The target is a cyclophilin-like domain-containing protein from Gallibacterium salpingitidis.

Target sequence: MKIEIDIERTQQKVIATLAEDNPSALAFYQQLPLTLTLKDYAGAEKISPALLKPLPSNTNGYEGKQGDITYYAPWGNLAIFYRDSAVGYATGLIYLGKVEQNLAALDNLNGEKVTIRQVK

Starting nanobody binder, numbered sequentially along the chain: QVQLQESGGGLVQAGGSLRLSCAVSGSISGIVVMDWYRQAPGKQRELVASLRSFGTTDYADSVKGRFTITRDNAKNTVYLQMNSLKPEDTAVYYCHALKKLGEFTRDAYEYWGQGTQVTVSS

This is the structural model for those sequences.
Amino acid sequence: MKIEIDIERTQQKVIATLAEDNPSALAFYQQLPLTLTLKDYAGAEKISPALLKPLPSNTNGYEGKQGDITYYAPWGNLAIFYRDSAVGYATGLIYLGKVEQNLAALDNLNGEKVTIRQVK
Amino acid sequence: QVQLQESGGGLVQAGGSLRLSCAVSGSISGIVVMDWYRQAPGKQRELVASLRSFGTTDYADSVKGRFTITRDNAKNTVYLQMNSLKPEDTAVYYCHALKKLGEFTRDAYEYWGQGTQVTVSS
């Protein structure tokens, strides 16, 4: 499942792929398009506010790696890792997919709007 | 509960060097990241250098090869050695700490120092 993240201020586009055999990734894909404000977290991630429609989740854990697109169930938000996780393994962090192109466009975002769309 | 005190800022000519210090005190158990951020006038605060638990370091591309982050555990102090300074490095530099609230959680507190001014003249 291919998606595009459009950065409002810079007009740059980030291309990513969501895992197709993942119920959380499918549910996220089906909610697109979304306009979200991303802010920096821990010098490693760009995180959204809580999503209006929570994704299916579980209590399994994951450690985010550079390029990962994830959902953190306890906060109900997206986290996009532009660097390896600073906080490490976390229960309730769910892998959704990964950035394929132009990850560096995210490096300087803080408090900025993006629109996430399906690529058809 | 965590106090961060920066020092070592000032005025320096281009090509010069400064070493910033960040003294860490209070309830320091659970700190997993110590960072330096900077904010120039009219710009967003940006990450400059990061020092993680177990010694992993990372740097913004604009400072790689010029800046080095280190820690003295005996003094609970983190340093930023800044070499080959450029006018573009002019900013307020902030020490930042991330303290985890538990194992296997993303719940954490962030602590900020008051900042120290670095001014690089041409």

All structures and changes in binding described here are computed predictions, and none has been measured.

Q: The binder's Phe54, in CDR2, has no steady contact with the target. Might the Phe54 to Arg mutant be expected to bind more poorly?

A: No; predicted binding is similar, and the starting design stays. Arg54 forms a salt bridge with target Glu63, perhaps too exposed to water to add much.

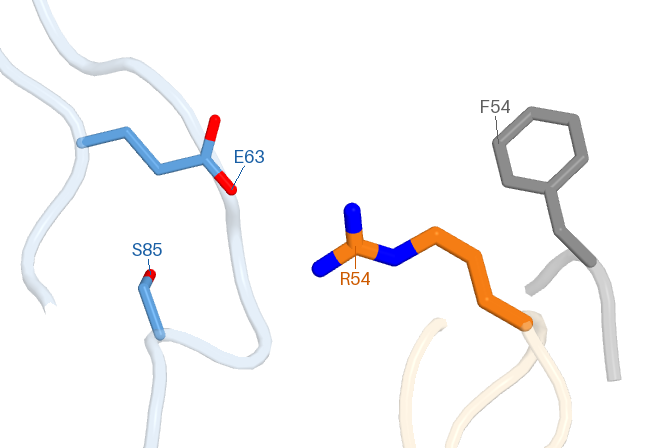
Phe54 to Arg near target Glu63 and Ser85, with the old side chain gray, the new one orange and target residues blue. Each close-up shows one of several predicted models, with close polar atoms joined by dashes; some don't hold up in repeat predictions, and the text doesn't count them.

Q: In CDR2, Arg52 hydrogen-bonds to the target backbone at Asp84 and Ser85 and rests on Ala86, while binder Asp58 forms a salt bridge with target Arg83. Is combining Arg52 to Asn, Phe54 to Arg and Asp58 to Asn deleterious to binding?

A: No; it is predicted to be advantageous, and this becomes the running best. Asn52 grazes target Ala86, Arg54 pairs with target Glu63, and Asn58 hydrogen-bonds to target Arg83 and the Gly43 backbone. Arg54 alone was neutral, so the compact amides probably contribute, though their shares are unknown.

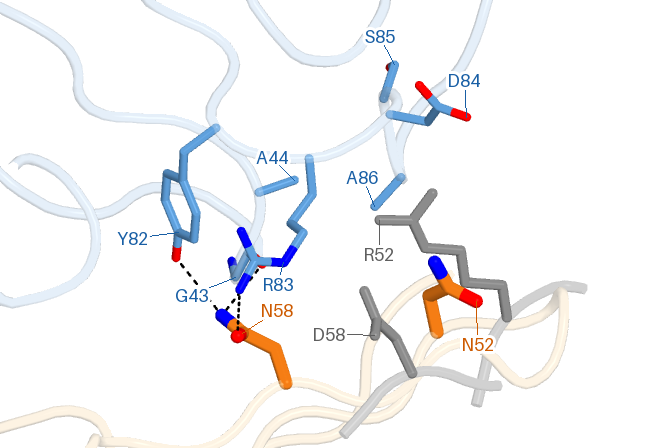
Arg52 to Asn and Asp58 to Asn, with target Gly43 and Tyr82 through Ala86.

Q: Ser50, in CDR2, lightly touches target Ala42 and Gly43. Does Ser50 to Ala leave binding better or worse than in the running best?

A: Worse, by prediction. Ala50 only brushes target Gly43, suggesting that the serine hydroxyl helps the fit.

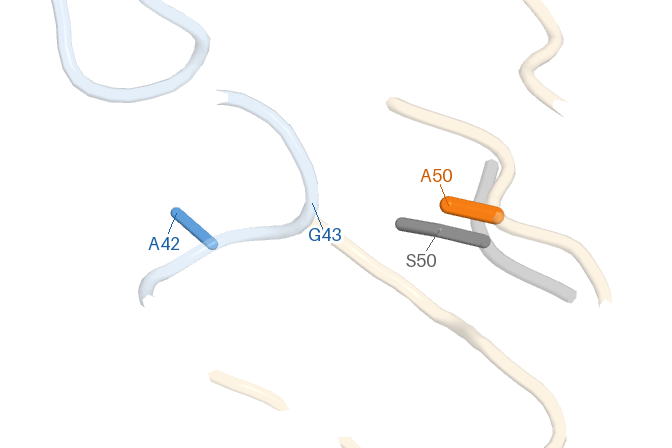
Ser50 to Ala beside target Ala42 and Gly43.

Q: In CDR3, Phe104 lies against target Tyr89 and shares a backbone hydrogen bond with Thr91, while binder Ala108 skims target Tyr41. After Ser50 to Gly, Phe104 to Glu and Ala108 to Asn, does the nanobody bind more or less avidly?

A: Far less avidly, the prediction suggests. No reliable bound arrangement emerges, so contacts cannot identify the responsible replacement.

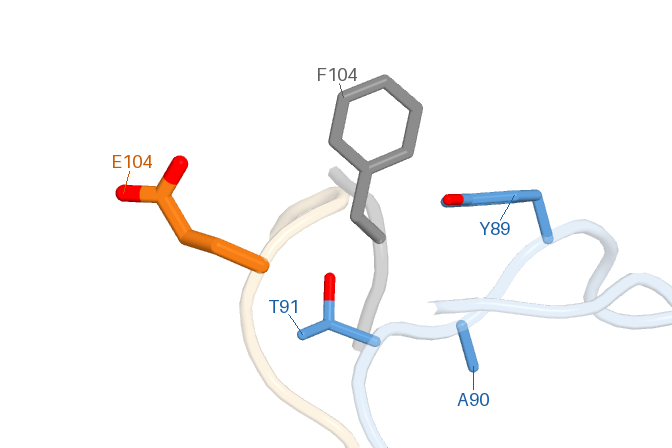
Phe104 to Glu, overlaid on the earlier pose by target Tyr89, Ala90 and Thr91.

Q: Arg106, in CDR3, meets target Tyr41, Tyr72, Trp75 and Ala90 and forms a salt bridge with Glu45. Binder Lys100 hydrogen-bonds to the target's Val87 backbone, and binder Asn58 to target Gly43 and Arg83. Do Asn58 to Asp, Lys100 to Met and Arg106 to Met together weaken or strengthen binding?

A: They greatly weaken predicted binding, leaving no dependable pose. Methionine is long but uncharged, so lost polar contacts are a plausible cause.

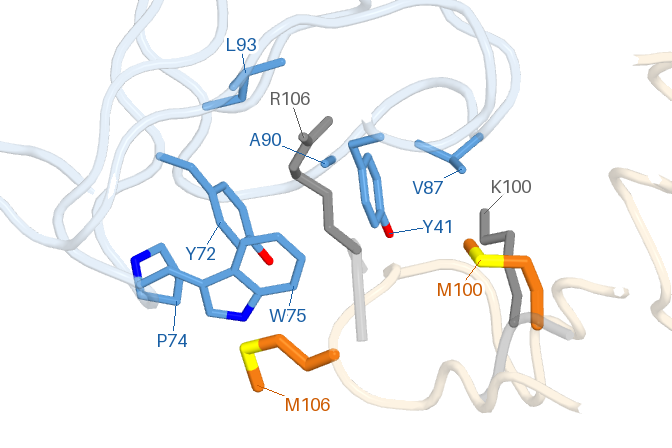
Arg106 to Met and Lys100 to Met, overlaid on the earlier pose near target Tyr72, Trp75 and Val87.

Q: Binder Asn52 borders target Ala86, binder Asn58 holds target Gly43 and Arg83, and binder Arg106 sits among the target's aromatic rings. Might a mutant with Asn52 to Val, Asn58 to Trp and Arg106 to Ile bind more poorly?

A: Yes, much poorer binding is expected, and the binder cannot be placed with confidence. These hydrophobic side chains probably cannot replace the hydrogen bonds and salt bridge.

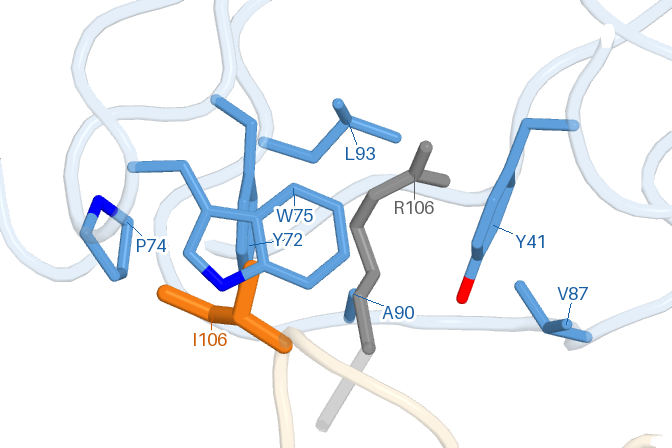
Arg106 to Ile, overlaid on the earlier pose among target Tyr41, Tyr72 and Trp75.

Q: Binder Arg106 both pairs with target Glu45 and contacts aromatic rings. Is Arg106 to Lys, on its own, deleterious to binding?

A: Yes, severely so in the prediction, with no convincing pose. Positive charge alone seems insufficient. Arginine's flat guanidinium group can lie against rings while donating several hydrogen bonds, a geometry lysine cannot copy. Losing it may also explain the previous two results.

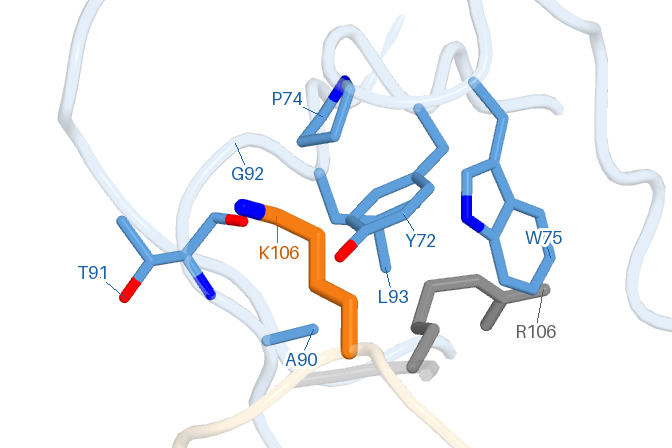
Arg106 to Lys, overlaid on the earlier pose by target Tyr72, Trp75 and Ala90.

Q: Val33, in CDR1, rests on target Ala42, and Leu98, in CDR3, on target Tyr41 and Ala42. Do Val33 to Phe, Leu98 to Met and Arg106 to Val leave binding better or worse than in the running best?

A: Far worse, as computed, with no trustworthy pose. Removing Arg106 could suffice, so this says little about the other replacements.

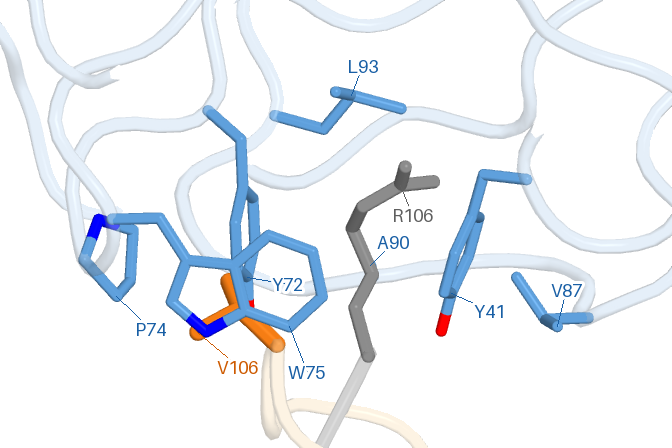
Arg106 to Val, overlaid on the earlier pose among target Tyr41, Tyr72 and Trp75.

Q: Thr56, in CDR2, makes no lasting target contact. After Thr56 to Arg, does the nanobody bind more or less avidly?

A: Far more avidly, by prediction, making this the running best. Arg56 only grazes target Arg83, a like charge. However, binder Leu47 and Ser50 now meet target Leu109, and the binder's Thr57 backbone hydrogen-bonds to target Arg83. The benefit may be indirect, through better seating of the surrounding surface.

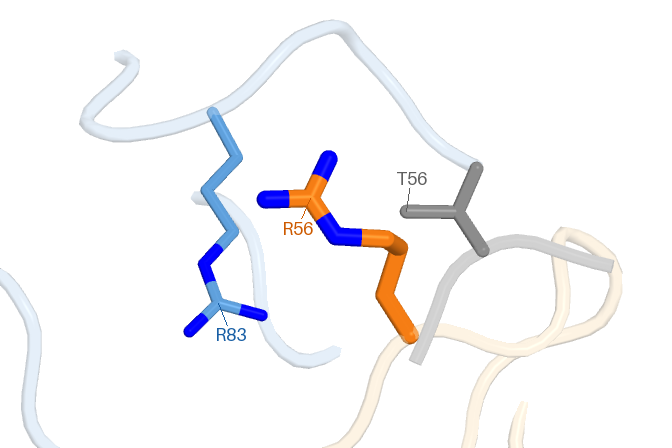
Thr56 to Arg beside target Arg83.

Q: Ser53, in CDR2, just reaches target Ala86. Does Ser53 to Gly weaken or strengthen binding?

A: It sharply weakens predicted binding. Gly53 has no steady target contact, but so small a loss hardly explains the result. Glycine may loosen the loop.

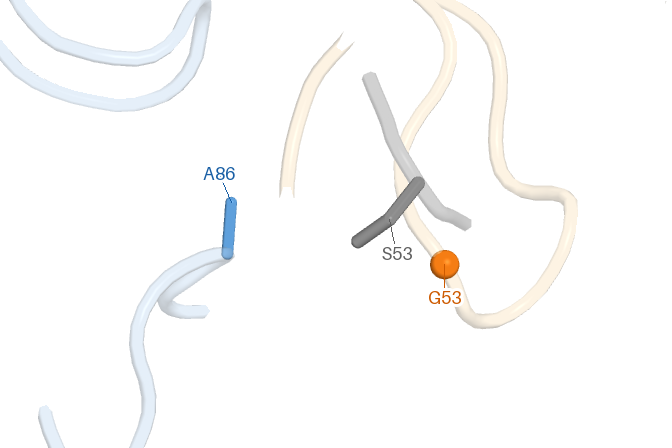
Ser53 to Gly beside target Ala86.

Q: Binder Asn58 now hydrogen-bonds to target Tyr82 and Asp107 and lies against Arg83, Asn108 and Leu109. Binder Arg56 skims target Arg83, and binder Leu98 contacts target Tyr41. Might a mutant with Arg56 to Pro, Asn58 to Lys and Leu98 to Ile bind more poorly?

A: Yes, far poorer binding is expected. The binder shifts: Pro56 makes no steady contact, Lys58 pairs with target Asp84, and Ile98 meets target Ala42 and Ala86. Framework Leu47 loses target Asp40 and Leu109. The new salt bridge apparently cannot compensate for the disturbed packing.

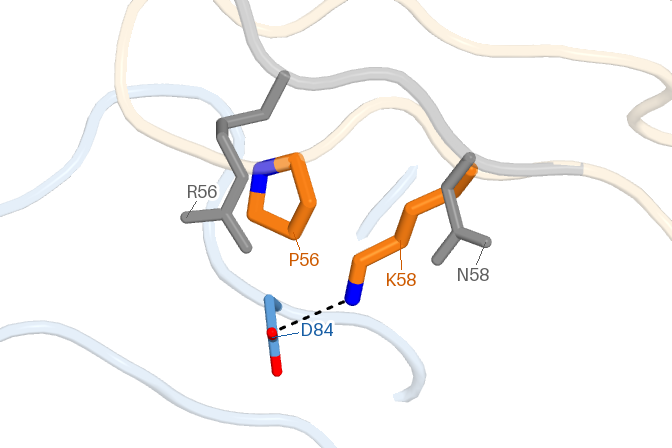
Asn58 to Lys and Arg56 to Pro near target Asp84, with the old binder overlaid on the new pose.

Q: Binder Leu98 sits against target Tyr41. Is Leu98 to Arg deleterious to binding?

A: Yes, it is predicted to be highly deleterious. Arg98 still meets target Tyr41, but despite some gains elsewhere, the contacts that arrived with Arg56 disappear. A long, charged side chain here may unseat the binder.

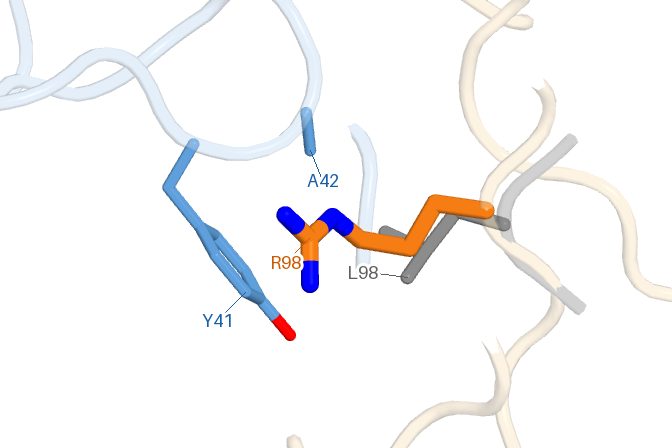
Leu98 to Arg beside target Tyr41 and Ala42.

Q: Tyr59, in CDR2, shares a backbone hydrogen bond with target Leu109. In CDR3, Thr105 brushes target Tyr72, Val87 and Tyr89, and the binder's Asp107 hydrogen-bonds to target Trp75. Do Tyr59 to Phe, Thr105 to Asn and Asp107 to His leave binding better or worse?

A: Much worse, in the prediction, and no pose is reliable. Losing the carboxylate that accepts Trp75's hydrogen bond may matter, but that replacement is not tested alone.

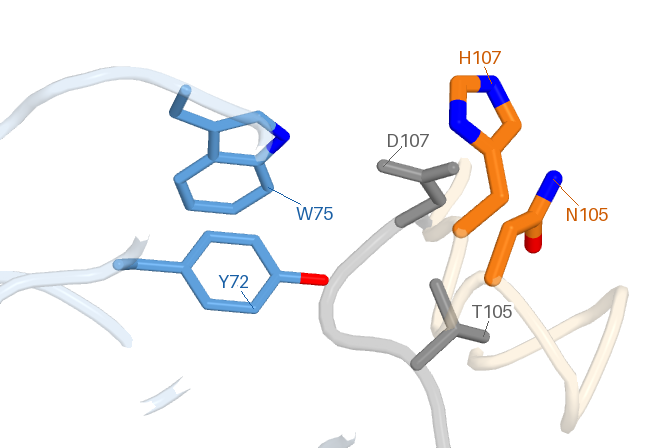
Thr105 to Asn and Asp107 to His, overlaid on the earlier pose near target Tyr72 and Trp75.

Q: Binder Ser50, Arg56 and Phe104 touch target Leu109, Arg83 and Tyr89, respectively. After Ser50 to Phe, Arg56 to Thr and Phe104 to Thr, does the nanobody bind more or less avidly?

A: Far less avidly, as modelled. Phe50 meets target Gly43, Thr56 grazes target Arg83, and Thr104 keeps the contacts with target Tyr89 and Thr91. Binder Asn58 and Tyr59 lose their hydrogen bonds to target Tyr82 and Leu109. Both added bulk at position 50 and the loss of Arg56 could be responsible.

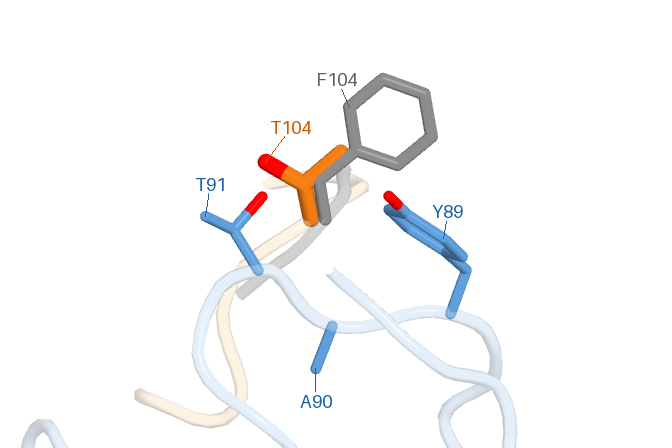
Phe104 to Thr beside target Tyr89, Ala90 and Thr91.

Q: Val32, in CDR1, skims target Ala86; Gly55, in CDR2, has no steady contact; and binder Leu98 rests on target Tyr41. Do Val32 to Ile, Gly55 to Asp and Leu98 to Gln weaken or strengthen binding?

A: They strengthen predicted binding, and all are carried forward. Ile32 lightly touches target Tyr41, Ala42, Ala86 and Val87, Gln98 brushes target Tyr41 and Ala42, and Asp55 finds no steady partner. These faint contacts neither explain the gain nor single out a replacement.

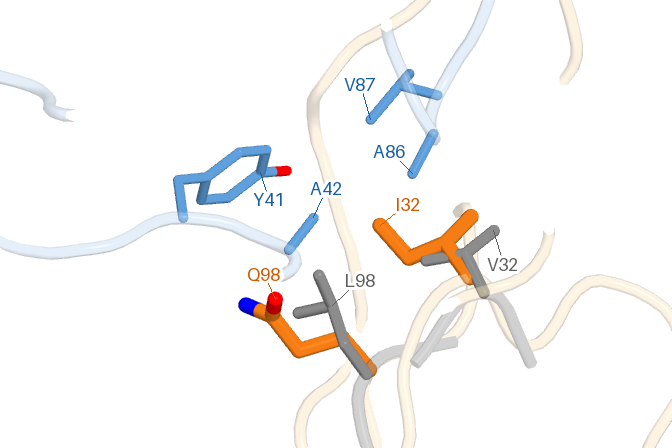
Val32 to Ile and Leu98 to Gln near target Tyr41, Ala42, Ala86 and Val87.

Q: In this running best, binder Ser53 hydrogen-bonds to the target's Ala86 backbone. Might Ser53 to Gly be expected to give poorer binding here?

A: Yes, much poorer binding is expected. Gly53 loses that bond, and framework Lys64 loses its bond to the target's Asp107 backbone. Serine likely helps hold the loop in shape in both settings.

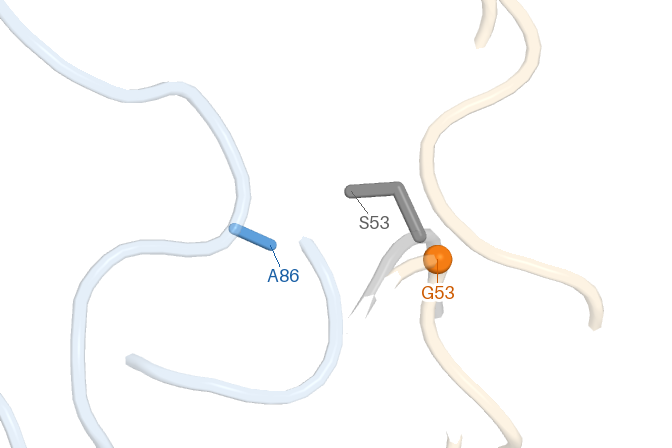
Ser53 to Gly, shown with target Ala86.

The best design overall carries Val32 to Ile, Arg52 to Asn, Phe54 to Arg, Gly55 to Asp, Thr56 to Arg, Asp58 to Asn and Leu98 to Gln. It is predicted to bind far better than the start, with a confidently modelled interface.

Final sequence: QVQLQESGGGLVQAGGSLRLSCAVSGSISGIIVMDWYRQAPGKQRELVASLNSRDRTNYADSVKGRFTITRDNAKNTVYLQMNSLKPEDTAVYYCHAQKKLGEFTRDAYEYWGQGTQVTVSS

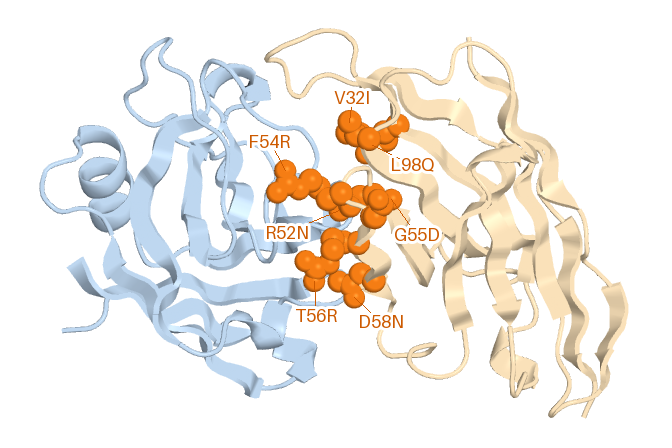
The final complex, with the target pale blue, the binder pale orange and side chains that differ from the start as orange spheres.

The predictions favor a CDR3 anchored by Arg106, paired with target Glu45 among Tyr41, Tyr72 and Trp75. Around it, binder Lys100, Asp107 and the backbone at 104 hydrogen-bond to target Val87, Trp75 and Thr91, respectively.

In CDR2, they favor small, polar serines at 50 and 53, arginine at 56, and asparagines at 52 and 58 alongside Arg54. This loop and framework Leu47 cover the target's Arg83, Ala86 and Leu109. The predictions argue against replacing binder Arg106, even with lysine, and against alanine at 50, glycine at 53 or arginine at 98.